The target is a putative ADA regulatory protein from Lactobacillales.

Target sequence: MSNHVWVTEIDYVLNQHYAENITLDELAARVHGSKSHLRHVYKAQTGITPQQKLVTIRLSHAEHQLTNSSHSVAQIGRAVGIPNTAYFIKLFKKHYGVSPLQYRLAN

Starting nanobody, numbered sequentially along its chain: DVQLVESGGGLVQPGGSLRLSCAYSGSIDNIFIMDWYRQAPGKERELVAGIFPGSTPGADSTNYADSVKGRFTISRDSAKNTVYLQMNSLKPEDTAVYYCNADLLEDDEQYNYWGQGTQVTVSS

In silico complex, binder last:
């Protein structure tokens, strides 16, 4: 039963290395498969792409840093692997409904 | 590159319904934000609804302009690479060209892609 094992292994790698530039080639190598097959299996099992999952993980870590540190929004974006600050703010707001600064001030 | 194709527009009476579709293709792995915009004659293009995929099925984050809340619903079918806008209780002020927009980041640069638009006309 390889498809469930693939998703679990990919999720493990994404969670352990979320701040790094993880390539689809690296993920595919972990499961001894092609990038195309990995994309298909992961999306069929989870409903999202591995890249979408990675962004969600990064935003979760950013949310934690907003409430548990005094780092700037730009510093947090870089630390979680989304160094484009304007795009980080946009993604965070789309996912959490408020800007990172608003999130910090309310929590 | 990303290609977006809208469909489902048309002429409808007030109170009617339409479902718009936005099919996306190309280099789609990095698409995280999909939005519907509209532009009425003589008006600025405005955000109508947006969707951000959730980490689990059914957990998508959605947002709506105040003028459409409770009447419009954005959704996605990832297997078909399609985003939908279900428009209920249509009003004449909903008349506009509706555009699909995808937002992605590639090599630390933000890119926006737009469809050609689909006309929605609500008139008695």
């Amino acid at each position: 039963m390889s498809n469930h094992v693939w998703v679990t292994e990919i999720d493990y790698v994404l969670n352990q290395h979320y701040a790094e530039n993880i390539t689809l080639d690296e993920l595919a190598a972990r499961v001894h498969g092609s990038k195309s097959h990995l994309r298909h299996v992961y999306k069929a099992q989870t409903g999202i792409t591995p890249q979408q999952k990675l962004v969600t993980i990064r935003l979760s870590h950013a949310e934690h840093q907003l409430t548990n540190s005094s780092h700037s929004v730009a510093q947090i974006g870089r630390a979680v692997g989304i160094p484009n600050t304007a795009y980080f703010i946009k993604l965070f707001k789309k996912h959490y409904g408020v800007s990172p600064l608003q999130y910090r001030l309310a929590n | 590159d990303v290609q977006l194709v809208e469909s489902g527009g048309g002429l409808v009476q007030p109170g009617g319904s339409l479902r718009l579709s936005c099919a996306y293709s190309g280099s789609i792995d990095n698409i995280f934000i999909m939005d519907w915009y509209r532009q009425a004659p003589g008006k600025e293009r405005e955000l109508v609804a947006g969707i951000f995929p959730g980490s689990t099925p059914g957990a998508d984050s959605t947002n709506y302009a105040d003028s459409v809340k409770g009447r419009f619903t954005i959704s996605r079918d990832s297997a078909k690479n399609t985003v939908y806008l279900q428009m209920n209780s249509l009003k004449p002020e909903d008349t506009a060209v509706y555009y699909c927009n995808a937002d992605l980041l590639e090599d630390d640069e933000q890119y926006n892609y737009w469809g050609q638009g689909t006309q929605v006309t609500v008139s008695s």

Every structure and effect on binding described here is computed, not measured in an experiment.

## Step 1: D29N and G54D

Do D29N and G54D strengthen the nanobody's hold on the target? No, predicted binding gets far weaker. D29, in CDR1, forms a salt bridge with target R39, and asparagine removes the charge behind it. G54, in CDR2, only grazes target I48, where aspartate adds bulk and charge. The variant has no reliable pose, so either edit could be responsible.

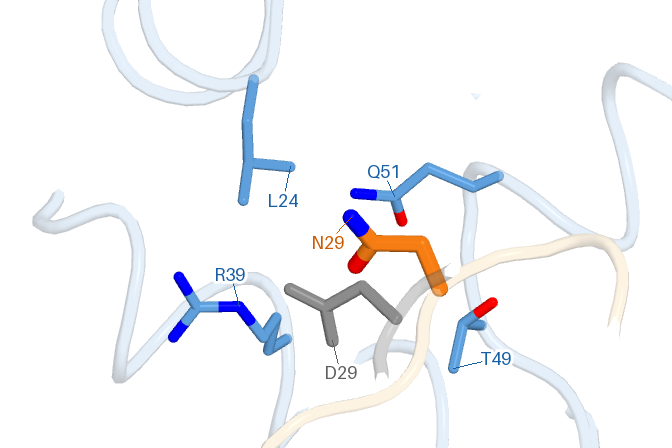
D29N overlaid on the earlier pose near target R39, T49 and Q51, with the old side chain gray, the new one orange and target residues blue. In every panel, a dashed line is a polar contact in that particular model; the text follows the consensus of the predictions, so the two can differ.

## Step 2: D35Q and G54S

Would a D35Q and G54S variant outcompete the starting design? No, it is predicted to lose badly. D35 in CDR1 pairs with target K94, a salt bridge that neutral glutamine cannot make. That is a plausible cost, though replacing the flexible G54 may also matter.

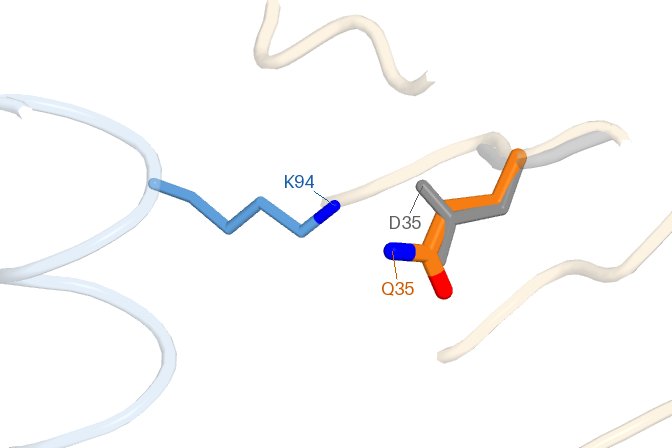
D35Q overlaid on the earlier pose beside target K94.

## Step 3: F32Y and P53R

Would a variant with F32Y and P53R bind less well than the start? Yes, far less well in the prediction. F32 in CDR1 nestles among target Q51, Q52, V55, Y87 and L91, while P53 in CDR2 rests on Q52. Tyrosine may bury a hydroxyl, and arginine brings positive charge toward an already basic surface.

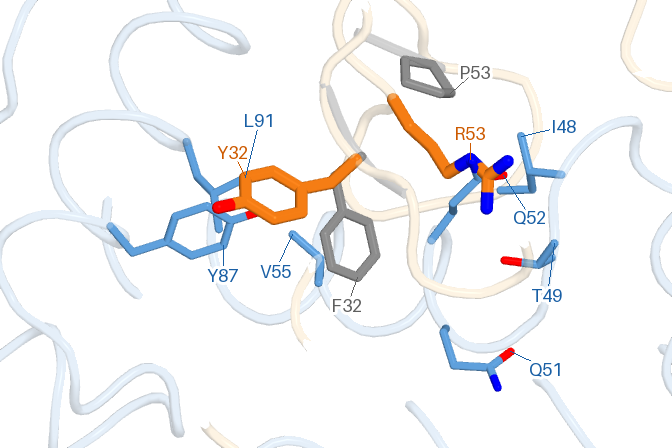
F32Y and P53R overlaid on the earlier pose near target Q52, V55, Y87 and L91.

## Step 4: D29I and L104F

If we make D29I and L104F, do we lose affinity? Yes, predicted affinity falls sharply. Isoleucine cannot replace the salt bridge to target R39. L104 in CDR3 only brushes target Y87, and without a dependable pose we cannot tell whether a ring fits there.

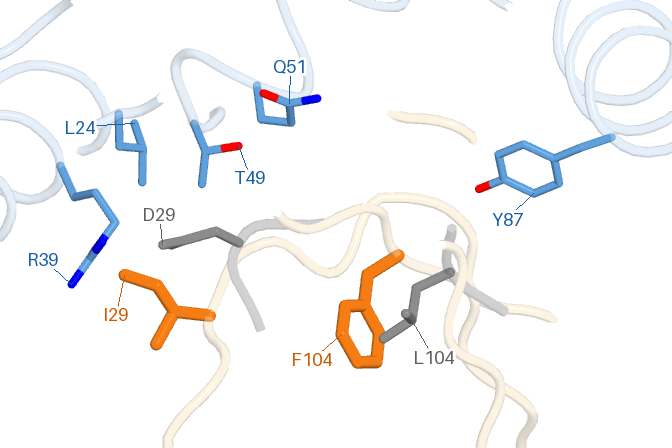
D29I and L104F with target R39, Q51 and Y87.

## Step 5: D29E and F32M

Do D29E and F32M tighten the binder's grip? Yes, they strengthen predicted binding, and both carry forward in the best design so far. E29 keeps the salt bridge to target R39 and the backbone hydrogen bond to T49. Flexible, nonpolar M32 retains the ring's contacts with target Q51, Q52, V55 and L91 but lets go of Y87.

Elsewhere, binder N63 gains a hydrogen bond to target K94, and binder D103 and D108 settle against target Y87 and P83, respectively. Binder L105 leaves target N84. The benefit may come from this wider adjustment, and neither edit can claim it alone.

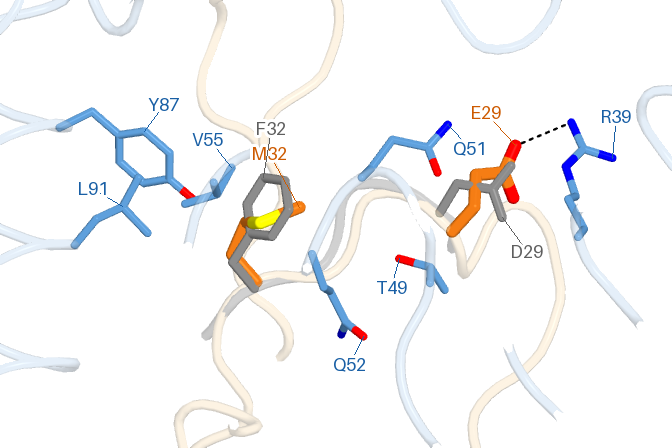
F32M and D29E with target R39, Q51, V55 and L91.

## Step 6: M32F and F52W

Would M32F with F52W outcompete the best design so far? No, it is expected to lose by a wide margin. F52 in CDR2 lies against target V55, L59, L91, K94 and H95, a patch that tryptophan may overfill. Restoring phenylalanine at binder position 32 could also undo the previous adjustment.

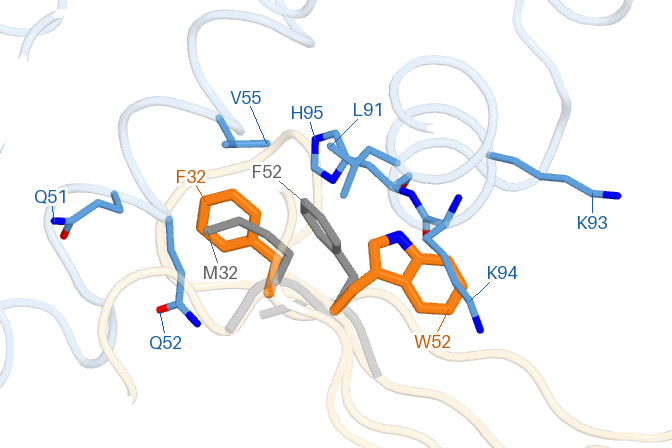
F52W and M32F overlaid on the earlier pose near target V55, L91, K94 and H95.

## Step 7: M32F and Q110E

Would M32F paired with Q110E bind less well than the best design so far? Yes, modelled binding is much poorer. Q110 in CDR3 leans on target Y87, where a charged glutamate may be less comfortable. M32F has now appeared in two losses, which hints at a preference for methionine without isolating it.

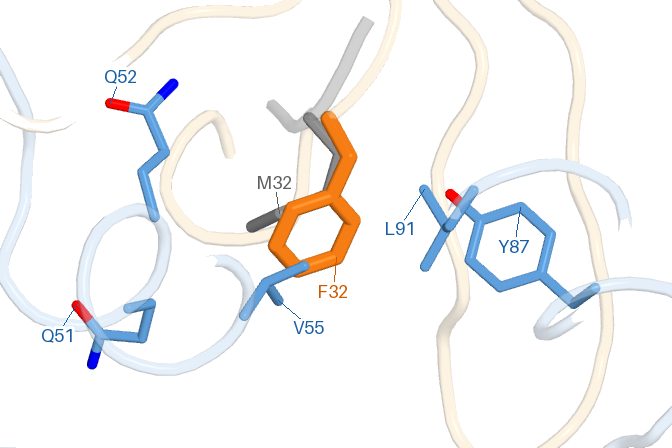
M32F among target Q51, Q52, V55, Y87 and L91.

## Step 8: I33L and D108N

Do I33L and D108N cost us affinity? Yes, computed affinity drops steeply. I33 in CDR1 touches target K90, L91 and K94. Leucine keeps the lysines but misses L91, and neighbouring binder M32 loses L91 too. N108 in CDR3 still meets target P83. The contacts point toward lost hydrophobic packing, although the missing charge at 108 may contribute.

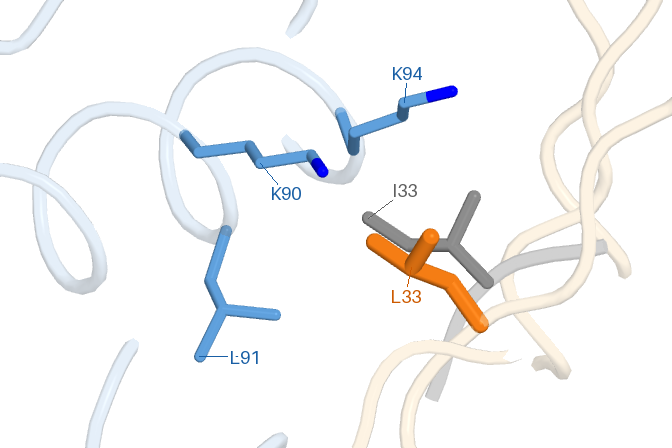
I33L beside target K90, L91 and K94.

## Step 9: E29T and D108E

Do E29T and D108E help the binder hold on? No, predicted binding weakens greatly. Short, neutral threonine cannot reproduce E29's salt bridge with target R39. D108E keeps its charge near target P83 and looks milder, though there is no trustworthy pose to confirm that.

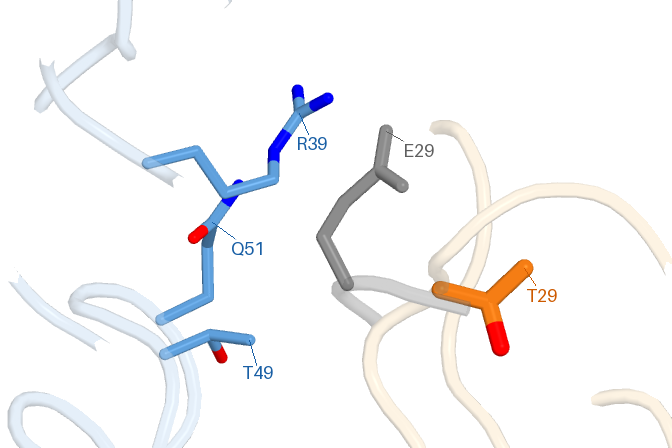
E29T with target R39, T49 and Q51.

## Step 10: I33M and F52I

Would an I33M and F52I variant beat the best design so far to the target? No, it is predicted to trail far behind. Both original side chains press against target L91 and K94. Their replacements are still hydrophobic, suggesting that this patch cares about shape as well as greasiness.

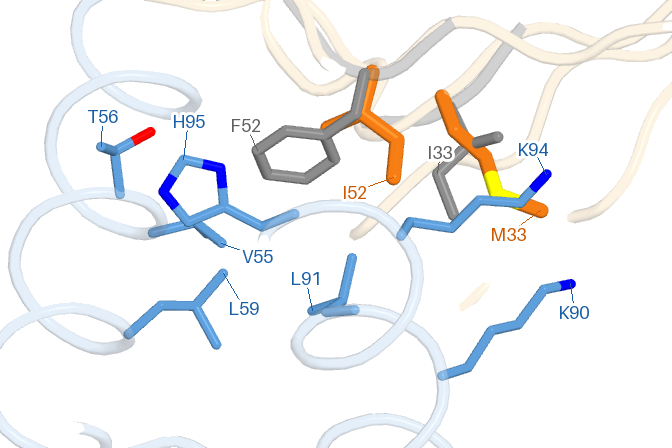
F52I and I33M overlaid on the earlier pose near target V55, L59, L91 and K94.

## Step 11: D103G and L105I

Would D103G and L105I leave the nanobody binding less well? Yes, much less well, by prediction. Both CDR3 residues lie against target Y87, and D103 also forms a salt bridge with target K90. Glycine removes that bridge and may loosen the loop, while isoleucine may sit differently against the ring.

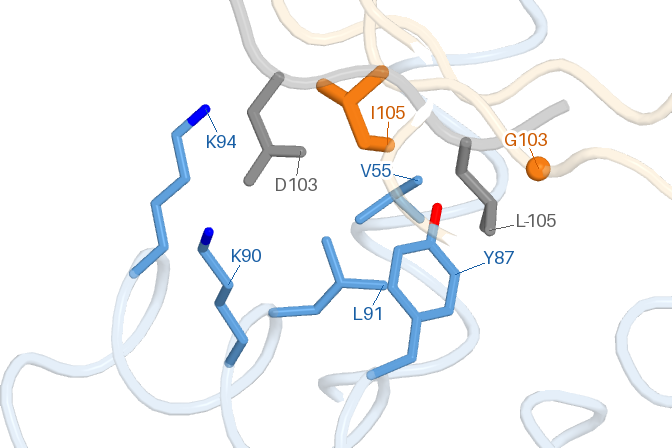
L105I and D103G with target Y87, K90 and L91.

## Step 12: E29S and Q110E

If we introduce E29S and Q110E, does affinity suffer? Yes, the predicted loss is large. Serine gives up the charge facing target R39, while glutamate adds one near target Y87. Net charge is unchanged, so where an acid sits appears to matter.

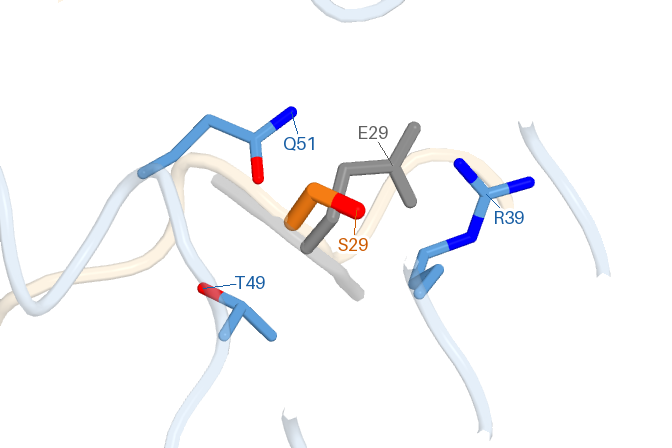
E29S with target R39, T49 and Q51.

## Step 13: G54I and D103F

Do G54I and D103F give a firmer hold? No, computed binding is far weaker. Phenylalanine could in principle stack on target Y87, but it sacrifices the salt bridge to K90. Isoleucine at binder position 54 may also crowd or strain CDR2 near target I48.

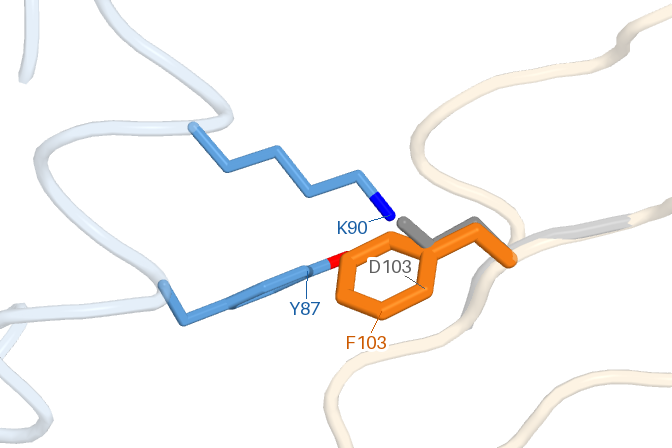
D103F overlaid on the earlier pose beside target Y87 and K90.

## Step 14: F52T and L104P

Would F52T with L104P win out over the best design so far? No, it is expected to lose heavily. Threonine is probably too small to cover F52's patch around target V55, L59 and L91. Proline may distort CDR3 between two residues that touch target Y87.

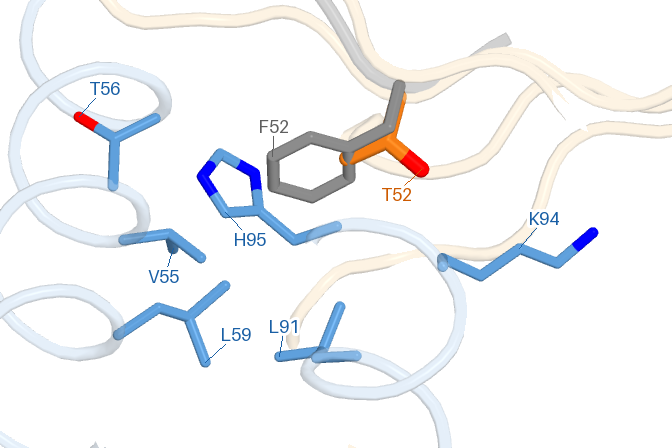
F52T with target V55, L59, L91, K94 and H95.

## Step 15: P53Q and D108E

Would a P53Q and D108E variant bind less well than the best design so far? No, it is predicted to bind better, and both edits are kept. The partners stay the same: Q53 rests on target Q52, and E108 on target P83.

The differences lie around them. Binder N30 now touches target Q51, the backbone of binder G54 hydrogen bonds to target T56, and binder P57 meets target G47. Framework R76 loses its hydrogen bond to G47, and framework S78 its packing there. Removing proline may let CDR2 settle differently, but the two edits' contributions cannot be separated.

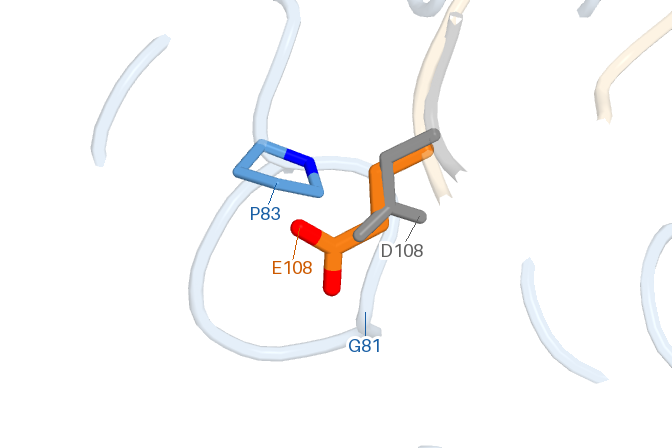
D108E near target G81 and P83.

## Step 16: F52Y and D103L

If we make F52Y and D103L, do we give up affinity? Yes, modelled affinity falls a long way, and neither edit is kept. Tyrosine adds a hydroxyl near the nonpolar target residues V55 and L59. Leucine cannot make D103's salt bridge to target K90 or its side-chain hydrogen bond to Y87. No convincing pose emerges to show which matters more.

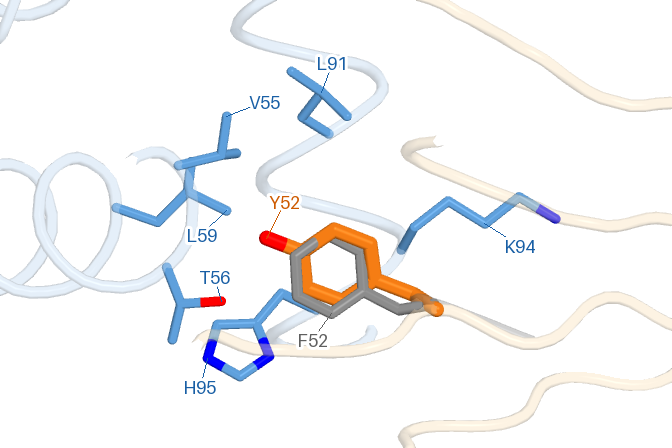
F52Y overlaid on the earlier pose near target V55, L59, K94 and H95.

## What this target wants

The best design overall carries D29E, F32M, P53Q and D108E. It is predicted to bind far better than the start, with moderate confidence in the modelled interface.

Final sequence: DVQLVESGGGLVQPGGSLRLSCAYSGSIENIMIMDWYRQAPGKERELVAGIFQGSTPGADSTNYADSVKGRFTISRDSAKNTVYLQMNSLKPEDTAVYYCNADLLEDEEQYNYWGQGTQVTVSS

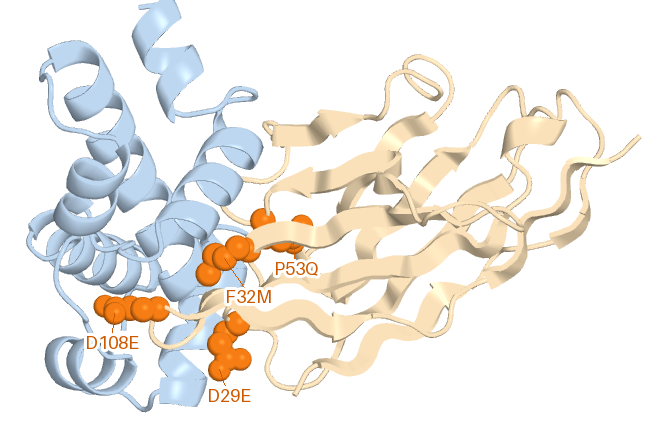
The final complex, with the target pale blue, the binder pale orange and side chains that differ from the start as orange spheres.

The predictions favor acids at binder positions 29, 35 and 103, facing target R39, K94 and K90, respectively, although in the final model E29 packs against R39 without a salt bridge. They also favor a closely fitted hydrophobic centre, with binder M32, I33 and F52 covering target V55, L59 and L91. Around it, binder D103, L105 and Q110 gather on target Y87, and glutamine at 53 works well together with glutamate at 108.

Designs fare poorly in the predictions when they neutralize those acids, reshape I33 or F52, or replace G54. Because the edits always come in pairs, and most losing variants lack a reliable pose, these preferences are inferences, best supported at the repeatedly varied positions 29, 52 and 103.